Scientist: The target is an ANTAR domain-containing protein from Mycobacteriaceae: MAVLHGFLTEHDGYDDGKVQQCAEGVLVGLKRCTVDAASGEIDKVSARHHLDSRRVAHALVRLAQGVEPEADSNATAVARYEWGALLAGRRS

The starting nanobody, numbered sequentially along its chain, is: QLQLVESGGGLVQAGGSLRLSCTASGSYDVAGWFRQGPGKEREFVAVIDVLTGSTYYVDSVKGRFTISRDNAKNTLYLQMNSLKSEDTAVYYCAAKNTFRDGYDYWGKGTRVTVSS

Modelled complex:
């Protein structure tokens, strides 16, 4: 019979470092920069706000997805401060 | 060069209220309040997106603090209610122009002390 998949398997790998790579991809698309530059920017934001870079990356990806985020309000607020206007400007 | 000047800090008893102001010399597209408590690293408090009007808060201040902006006065506010001793900090206003230069601008800070 019909098999429904795709949505379930990507969730399992999300926390193993894939979120960092997705966040880098978001920045590459938004800023047309290198992957290394995107990684460096995430590290700089993490250091500036004293947050684990994985938390920052998670927040950026959620904002880029348009998902209403609500597990980590500090990282979300930081990501909105750092990238919210950039994400909004690209939607026009 | 964007200049930010905070005011409104002071000594207040626990449970009290205080309103901080931050007047800017020019335009920006996002602004926020940060704080640095004694012996701690600076942390994020609240942000407002000027383009959308959306506001966001860290969990520890939700329901107690309100960020707002008066466009005519180019002034950012932080209304702080139900203050706790853990809110004692130097409060900084920060703002940036994401599309102009991407550079952060920071005020000198205003001190808030919450006594028990």
């Amino acid at each position: 019979m019909a098999v429904l998949h795709g949505f379930l398997t990507e969730h399992d790998g999300y926390d193993d470092g894939k979120v960092q790579q997705c966040a880098e991809g978001v920045l590459v698309g938004l800023k047309r920069c290198t992957v290394d530059a995107a990684s460096g920017e995430i590290d700089k934001v993490s250091a500036r706000h004293h947050l684990d870079s994985r938390r920052v990356a998670h927040a950026l990806v959620r904002l880029a997805q348009g998902v209403e985020p609500e597990a980590d309000s500090n990282a979300t607020a930081v990501a909105r401060y750092e990238w919210g206007a950039l994400l909004a400007g690209r939607r026009s | 060069q964007l200049q930010l000047v905070e005011s409104g800090g002071g000594l207040v008893q626990a449970g009290g209220s205080l309103r901080l102001s931050c007047t800017a010399s020019g335009s920006y597209d996002v602004a926020g309040w940060f704080r640095q408590g004694p012996g701690k690293e600076r942390e994020f408090v609240a942000v407002i997106d000027v383009l959308t009007g959306s506001t966001y808060y860290v969990d520890s201040v939700k329901g107690r603090f309100t960020i707002s902006r008066d466009n005519a006065k180019n002034t950012l506010y932080l209304q702080m209610n139900s203050l706790k001793s853990e809110d004692t900090a130097v409060y900084y206003c920060a703002a940036k122009n994401t599309f102009r230069d991407g550079y952060d601008y920071w005020g000198k800070g205003t001190r808030v002390t919450v006594s028990s």

Colleague: All structures and binding effects here are computed, not measured.

Scientist: What does Y56K/D104L do to the binder?

Colleague: Predicted affinity falls sharply. In the parent, Y56 hydrogen-bonds to target R80 and D104 to target Y81, and each also rests against its partner. Lysine would bring a positive charge near arginine, and leucine's side chain cannot hydrogen-bond. Either could hurt, but the variant has no reliable pose to inspect.

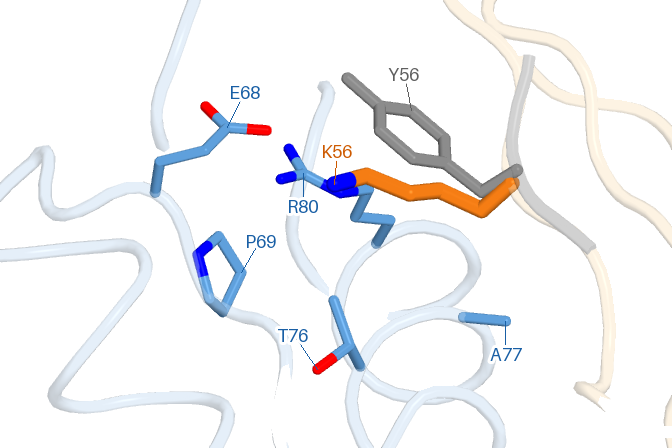
Y56K overlaid on the parent's pose, old side chain gray and new orange, with target residues including A77 and R80 in blue. Dashes in these pictures mark polar contacts in a single prediction; only those that persist from model to model count as bonds in the text.

Scientist: And K96V/Y103D?

Colleague: It comes out far behind in the prediction, with its placement uncertain. The parent's K96 lies against target Y81 and holds target E82 through a salt bridge and a hydrogen bond to its backbone. Valine offers neither the charge nor the reach. Binder Y103 has no consistent contact, so K96V is the likelier cause.

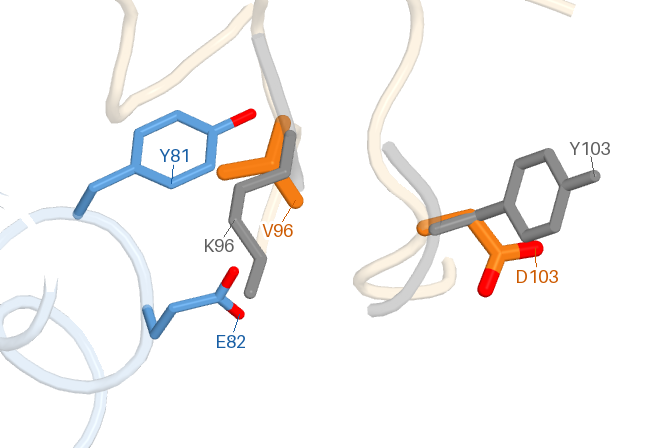
K96V/Y103D overlaid on the parent's pose, near target Y81 and E82.

Scientist: What about V30A?

Colleague: Predicted binding is about the same, so the parent stays. The smaller alanine still meets target Y81, although binder E41 loses its hydrogen bond to target H50.

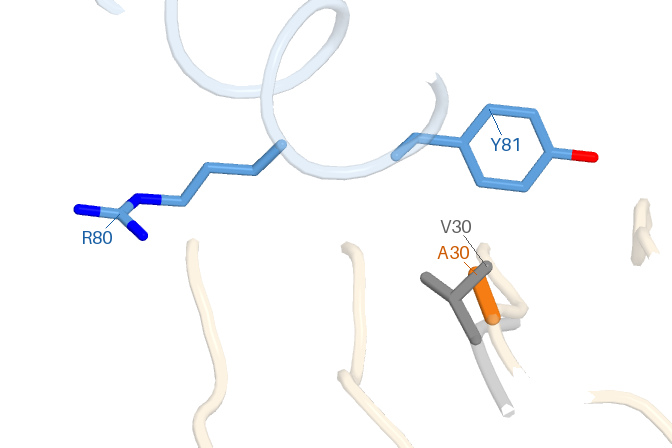
V30A beside target R80 and Y81.

Scientist: How does T98D/D104L fare?

Colleague: It is predicted to bind much more weakly, and no dependable pose emerges. Binder T98 sits against target A85 and L86, a nonpolar patch that probably suits aspartate poorly. D104L again removes a hydrogen bond to target Y81, and the two effects cannot be separated.

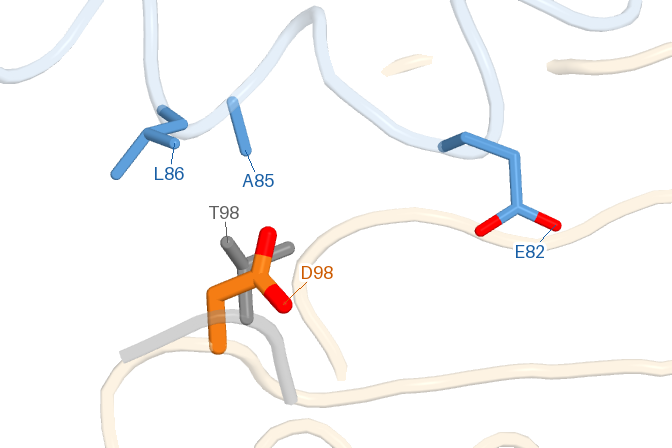
T98D overlaid on the parent's pose, by target E82, A85 and L86.

Scientist: What happens with D29Q/G32N/D104L?

Colleague: It scores far below the parent and cannot be placed with confidence. Originally, binder D29 touches target A85 and binder G32 grazes target Y81, where asparagine might crowd the ring. D104L recurs in these large losses, which makes it suspect, but always alongside other mutations.

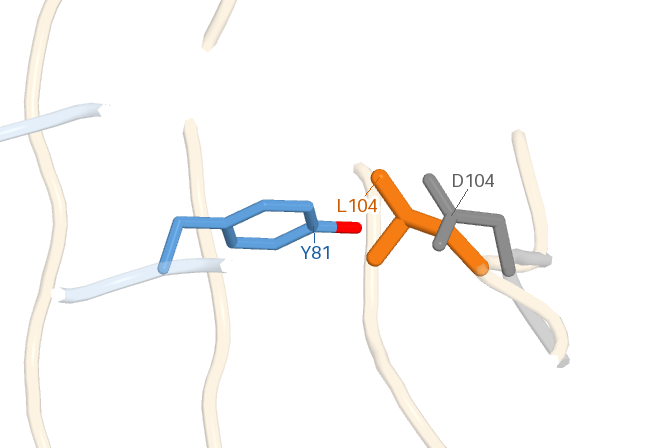
D104L overlaid on the parent's pose, next to target Y81.

Scientist: And the round with D49W/T98V?

Colleague: That variant is predicted to bind worse, with an uncertain pose. Binder D49 only brushes target G84 and A85, and tryptophan may be too bulky there. Valine keeps threonine's shape beside target A85 and L86 but lacks its hydroxyl. Either mutation could be responsible.

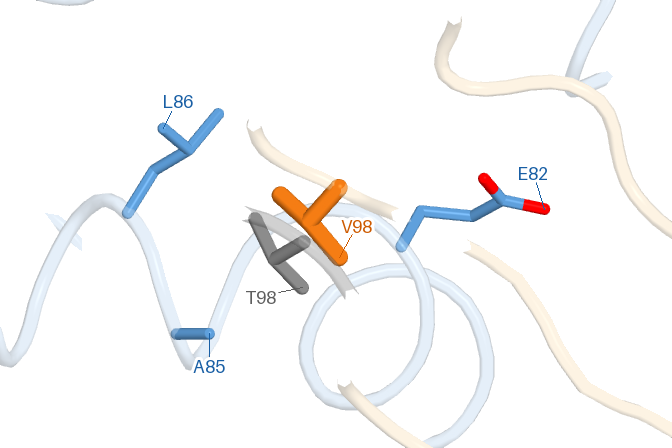
T98V with target E82, A85 and L86.

Scientist: What does V30I/L51F give?

Colleague: Predicted affinity rises, and this becomes the parent. I30 keeps target Y81 and extends to G84, while F51 lies against target R90, where leucine had no steady partner. Binder D29 also gains a salt bridge to R90. These gains apparently outweigh the costs: binder T98 leaves target A85 and L86, and binder K96 loses its bond to the target E82 backbone and nears the like-charged target R48.

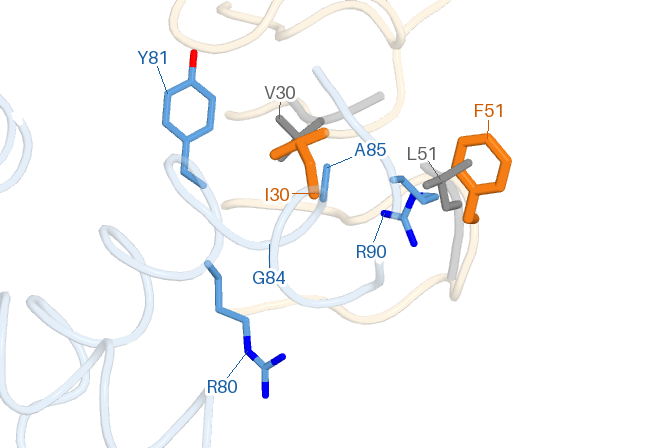
V30I/L51F with target Y81, G84 and R90.

Scientist: How about D49N on that parent?

Colleague: It is predicted to bind more tightly and is carried forward. Binder D49 and D29 both lose salt bridges to target R90, and N49 only skims target G84, A85 and A88. A neutral amide may suit this uncharged stretch of helix better than a carboxylate. Elsewhere, binder I30 reaches target A85, and binder S54 replaces Y56 in hydrogen-bonding to target R80.

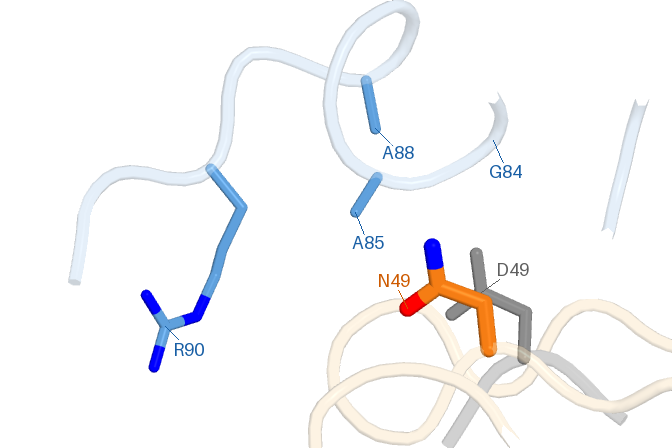
D49N among target G84, A85, A88 and R90.

Scientist: What if I30V/F51L restores the original residues there?

Colleague: The prediction is roughly level, and the parent keeps I30 and F51. V30 touches only target Y81, L51 meets target A85 instead of R90, and binder N49 gains a hydrogen bond to the target G84 backbone. With N49 present, the larger pair seems dispensable.

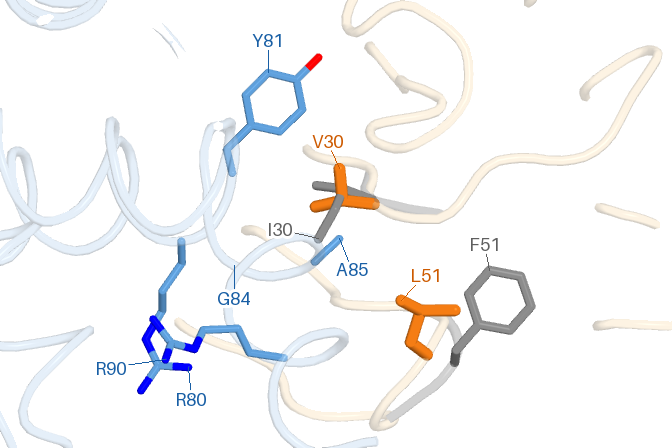
I30V/F51L near target Y81, G84, A85 and R90.

Scientist: And S54A/F99Y/R100Y?

Colleague: Predicted affinity falls a long way. A54 cannot hydrogen-bond to target R80. Y99 keeps target R90 but loses phenylalanine's contacts with A85 and L86, perhaps because its hydroxyl suits that nonpolar surface poorly. Binder position 100 has no stable contact either way, so the other two mutations are the more plausible causes.

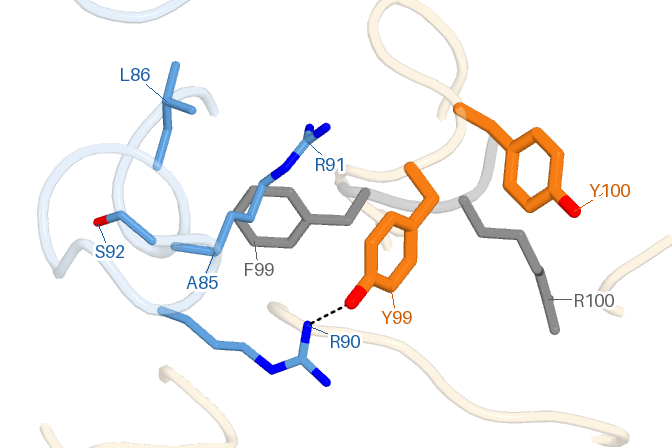
F99Y/R100Y with target A85, L86 and R90.

Scientist: What does N49Q do?

Colleague: It is predicted to bind far worse. The longer amide rests on target G84, but binder S54 loses its bond to target R80, and binder Y56 and V58 come away from target S73. One extra methylene may be enough to nudge the binder out of position.

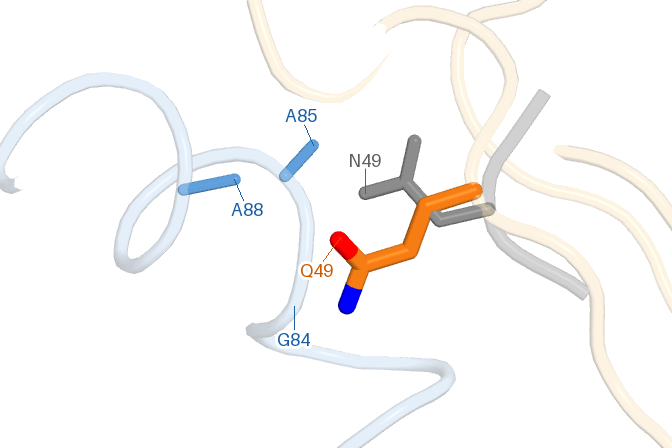
N49Q beside target G84, A85 and A88.

Scientist: How does V47Y/T52L/T98M compare?

Colleague: It scores far below the parent, without a trustworthy pose. In the parent, V47 sits against target R80 and Y81, T52 just reaches target A88, and T98 is back against target A85 and L86. Every replacement is larger, so crowding is plausible, though I cannot say at which site.

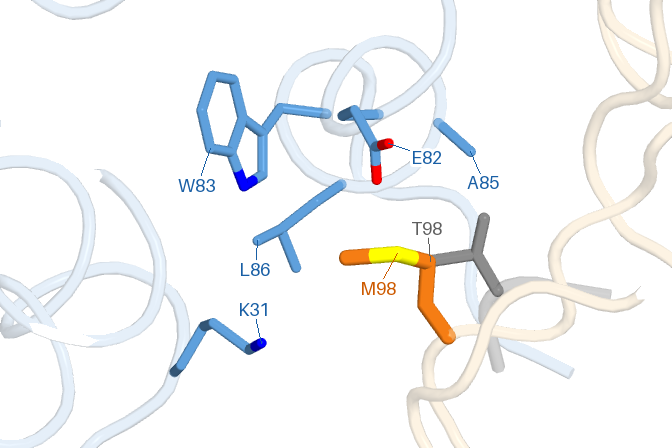
T98M overlaid on the parent's pose, near target E82, W83, A85 and L86.

Scientist: And G32M/K96R?

Colleague: It is predicted to bind much more weakly, and its placement is unresolved. Methionine adds bulk where glycine lies just within reach of target Y81. Arginine keeps the charge, but its broad tip may not reproduce lysine's fit against target Y81 and E82. Neither mutation is tested alone.

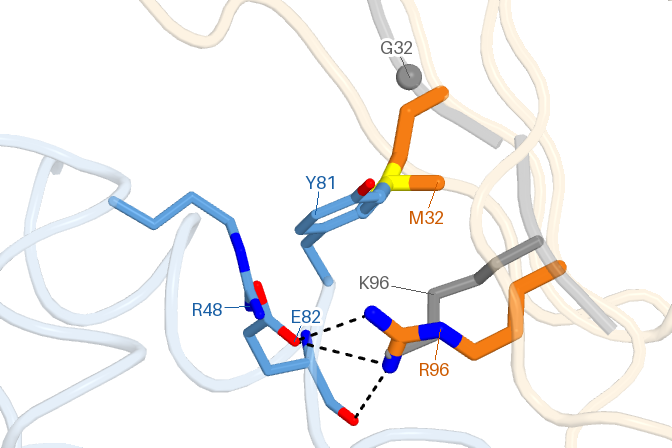
G32M/K96R overlaid on the parent's pose, with target R48, Y81 and E82.

Scientist: What comes of I30A/F51L?

Colleague: Predicted affinity hardly moves, and the parent stays. The contacts of I30 with target Y81, G84 and A85 shrink to a light touch on Y81, and L51 leaves target R90 and grazes A85. New contacts may compensate: binder V47 meets target A77, and the binder's A95 backbone hydrogen-bonds to target Y81.

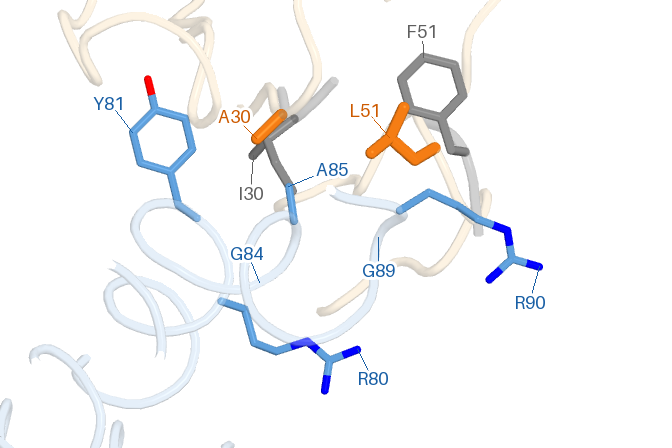
I30A/F51L with target Y81, G84, A85 and R90.

Scientist: What about F51I/Y103D/D104S?

Colleague: It comes out ahead in the prediction and becomes the parent. I51 trades target R90 for A85 and A88, natural partners for an aliphatic side chain. S104 keeps the hydrogen bond and packing with target Y81 without aspartate's charge, while D103, like the tyrosine, has no lasting contact. Binder N49 bonds to the target G84 backbone, though binder F34 loses target H49 and Y81. No single mutation can take the credit.

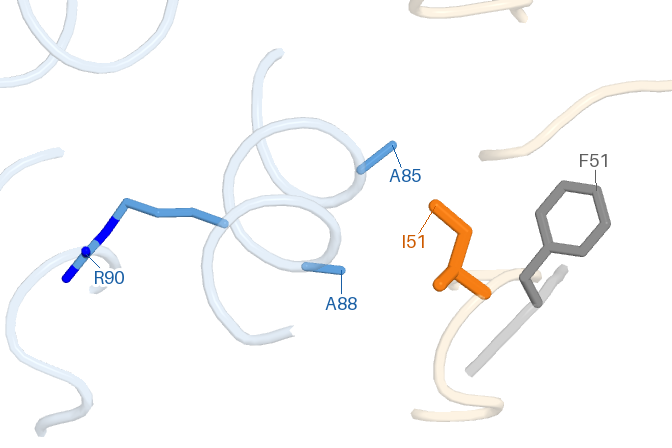
F51I beside target A85, A88 and R90.

Scientist: And V47I?

Colleague: Predicted affinity falls steeply. I47 still touches target A77 and Y81 but loses R80. Binder I30, E41 and Y56 also lose their packing against target A85, H50 and P69, respectively. The site seems too snug for anything larger than valine, which would fit the round containing V47Y too.

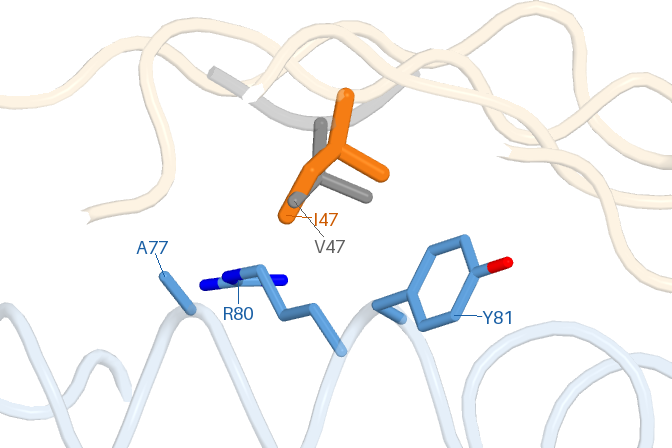
V47I with target A77, R80 and Y81.

Scientist: Which design is best overall?

Colleague: The one carrying V30I/D49N/L51I/Y103D/D104S, which has a confidently modelled interface and is predicted to bind far better than the start: QLQLVESGGGLVQAGGSLRLSCTASGSYDIAGWFRQGPGKEREFVAVINVITGSTYYVDSVKGRFTISRDNAKNTLYLQMNSLKSEDTAVYYCAAKNTFRDGDSYWGKGTRVTVSS

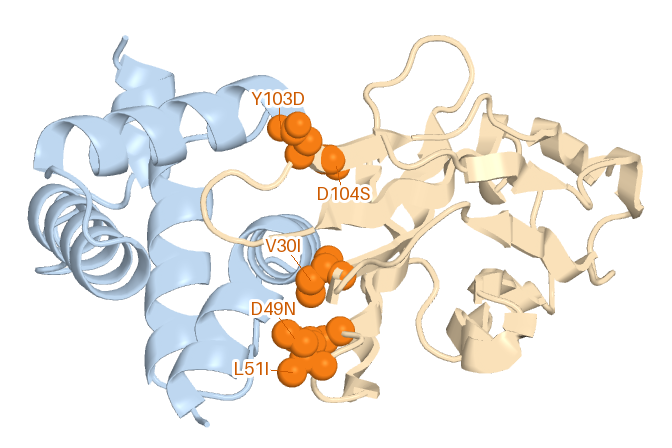
The final complex, with the target pale blue, the binder pale orange and side chains that differ from the start as orange spheres.

Scientist: So what does this target want from a binder?

Colleague: The predictions favor surrounding target Y81, on its helix, with binder I30, F44, V47, A94, K96 and S104. They favor valine at 47, lysine at 96 to pair with target E82, and a small hydrogen-bonding residue at 104.

Along target G84, A85, L86 and A88, they favor a short neutral amide at binder 49 and nonpolar contact from I51 and T98. Binder Y56 spans target P69 and the helix face from S73 to R80. Binder positions 30 and 51 tolerate several hydrophobic sizes.

The clearest things to avoid are longer side chains at binder 47 and 49. Bulk at 32, leucine at 104 and replacements at 56, 96, 98 or 99 also look unfavorable, though that evidence comes only from combined mutations.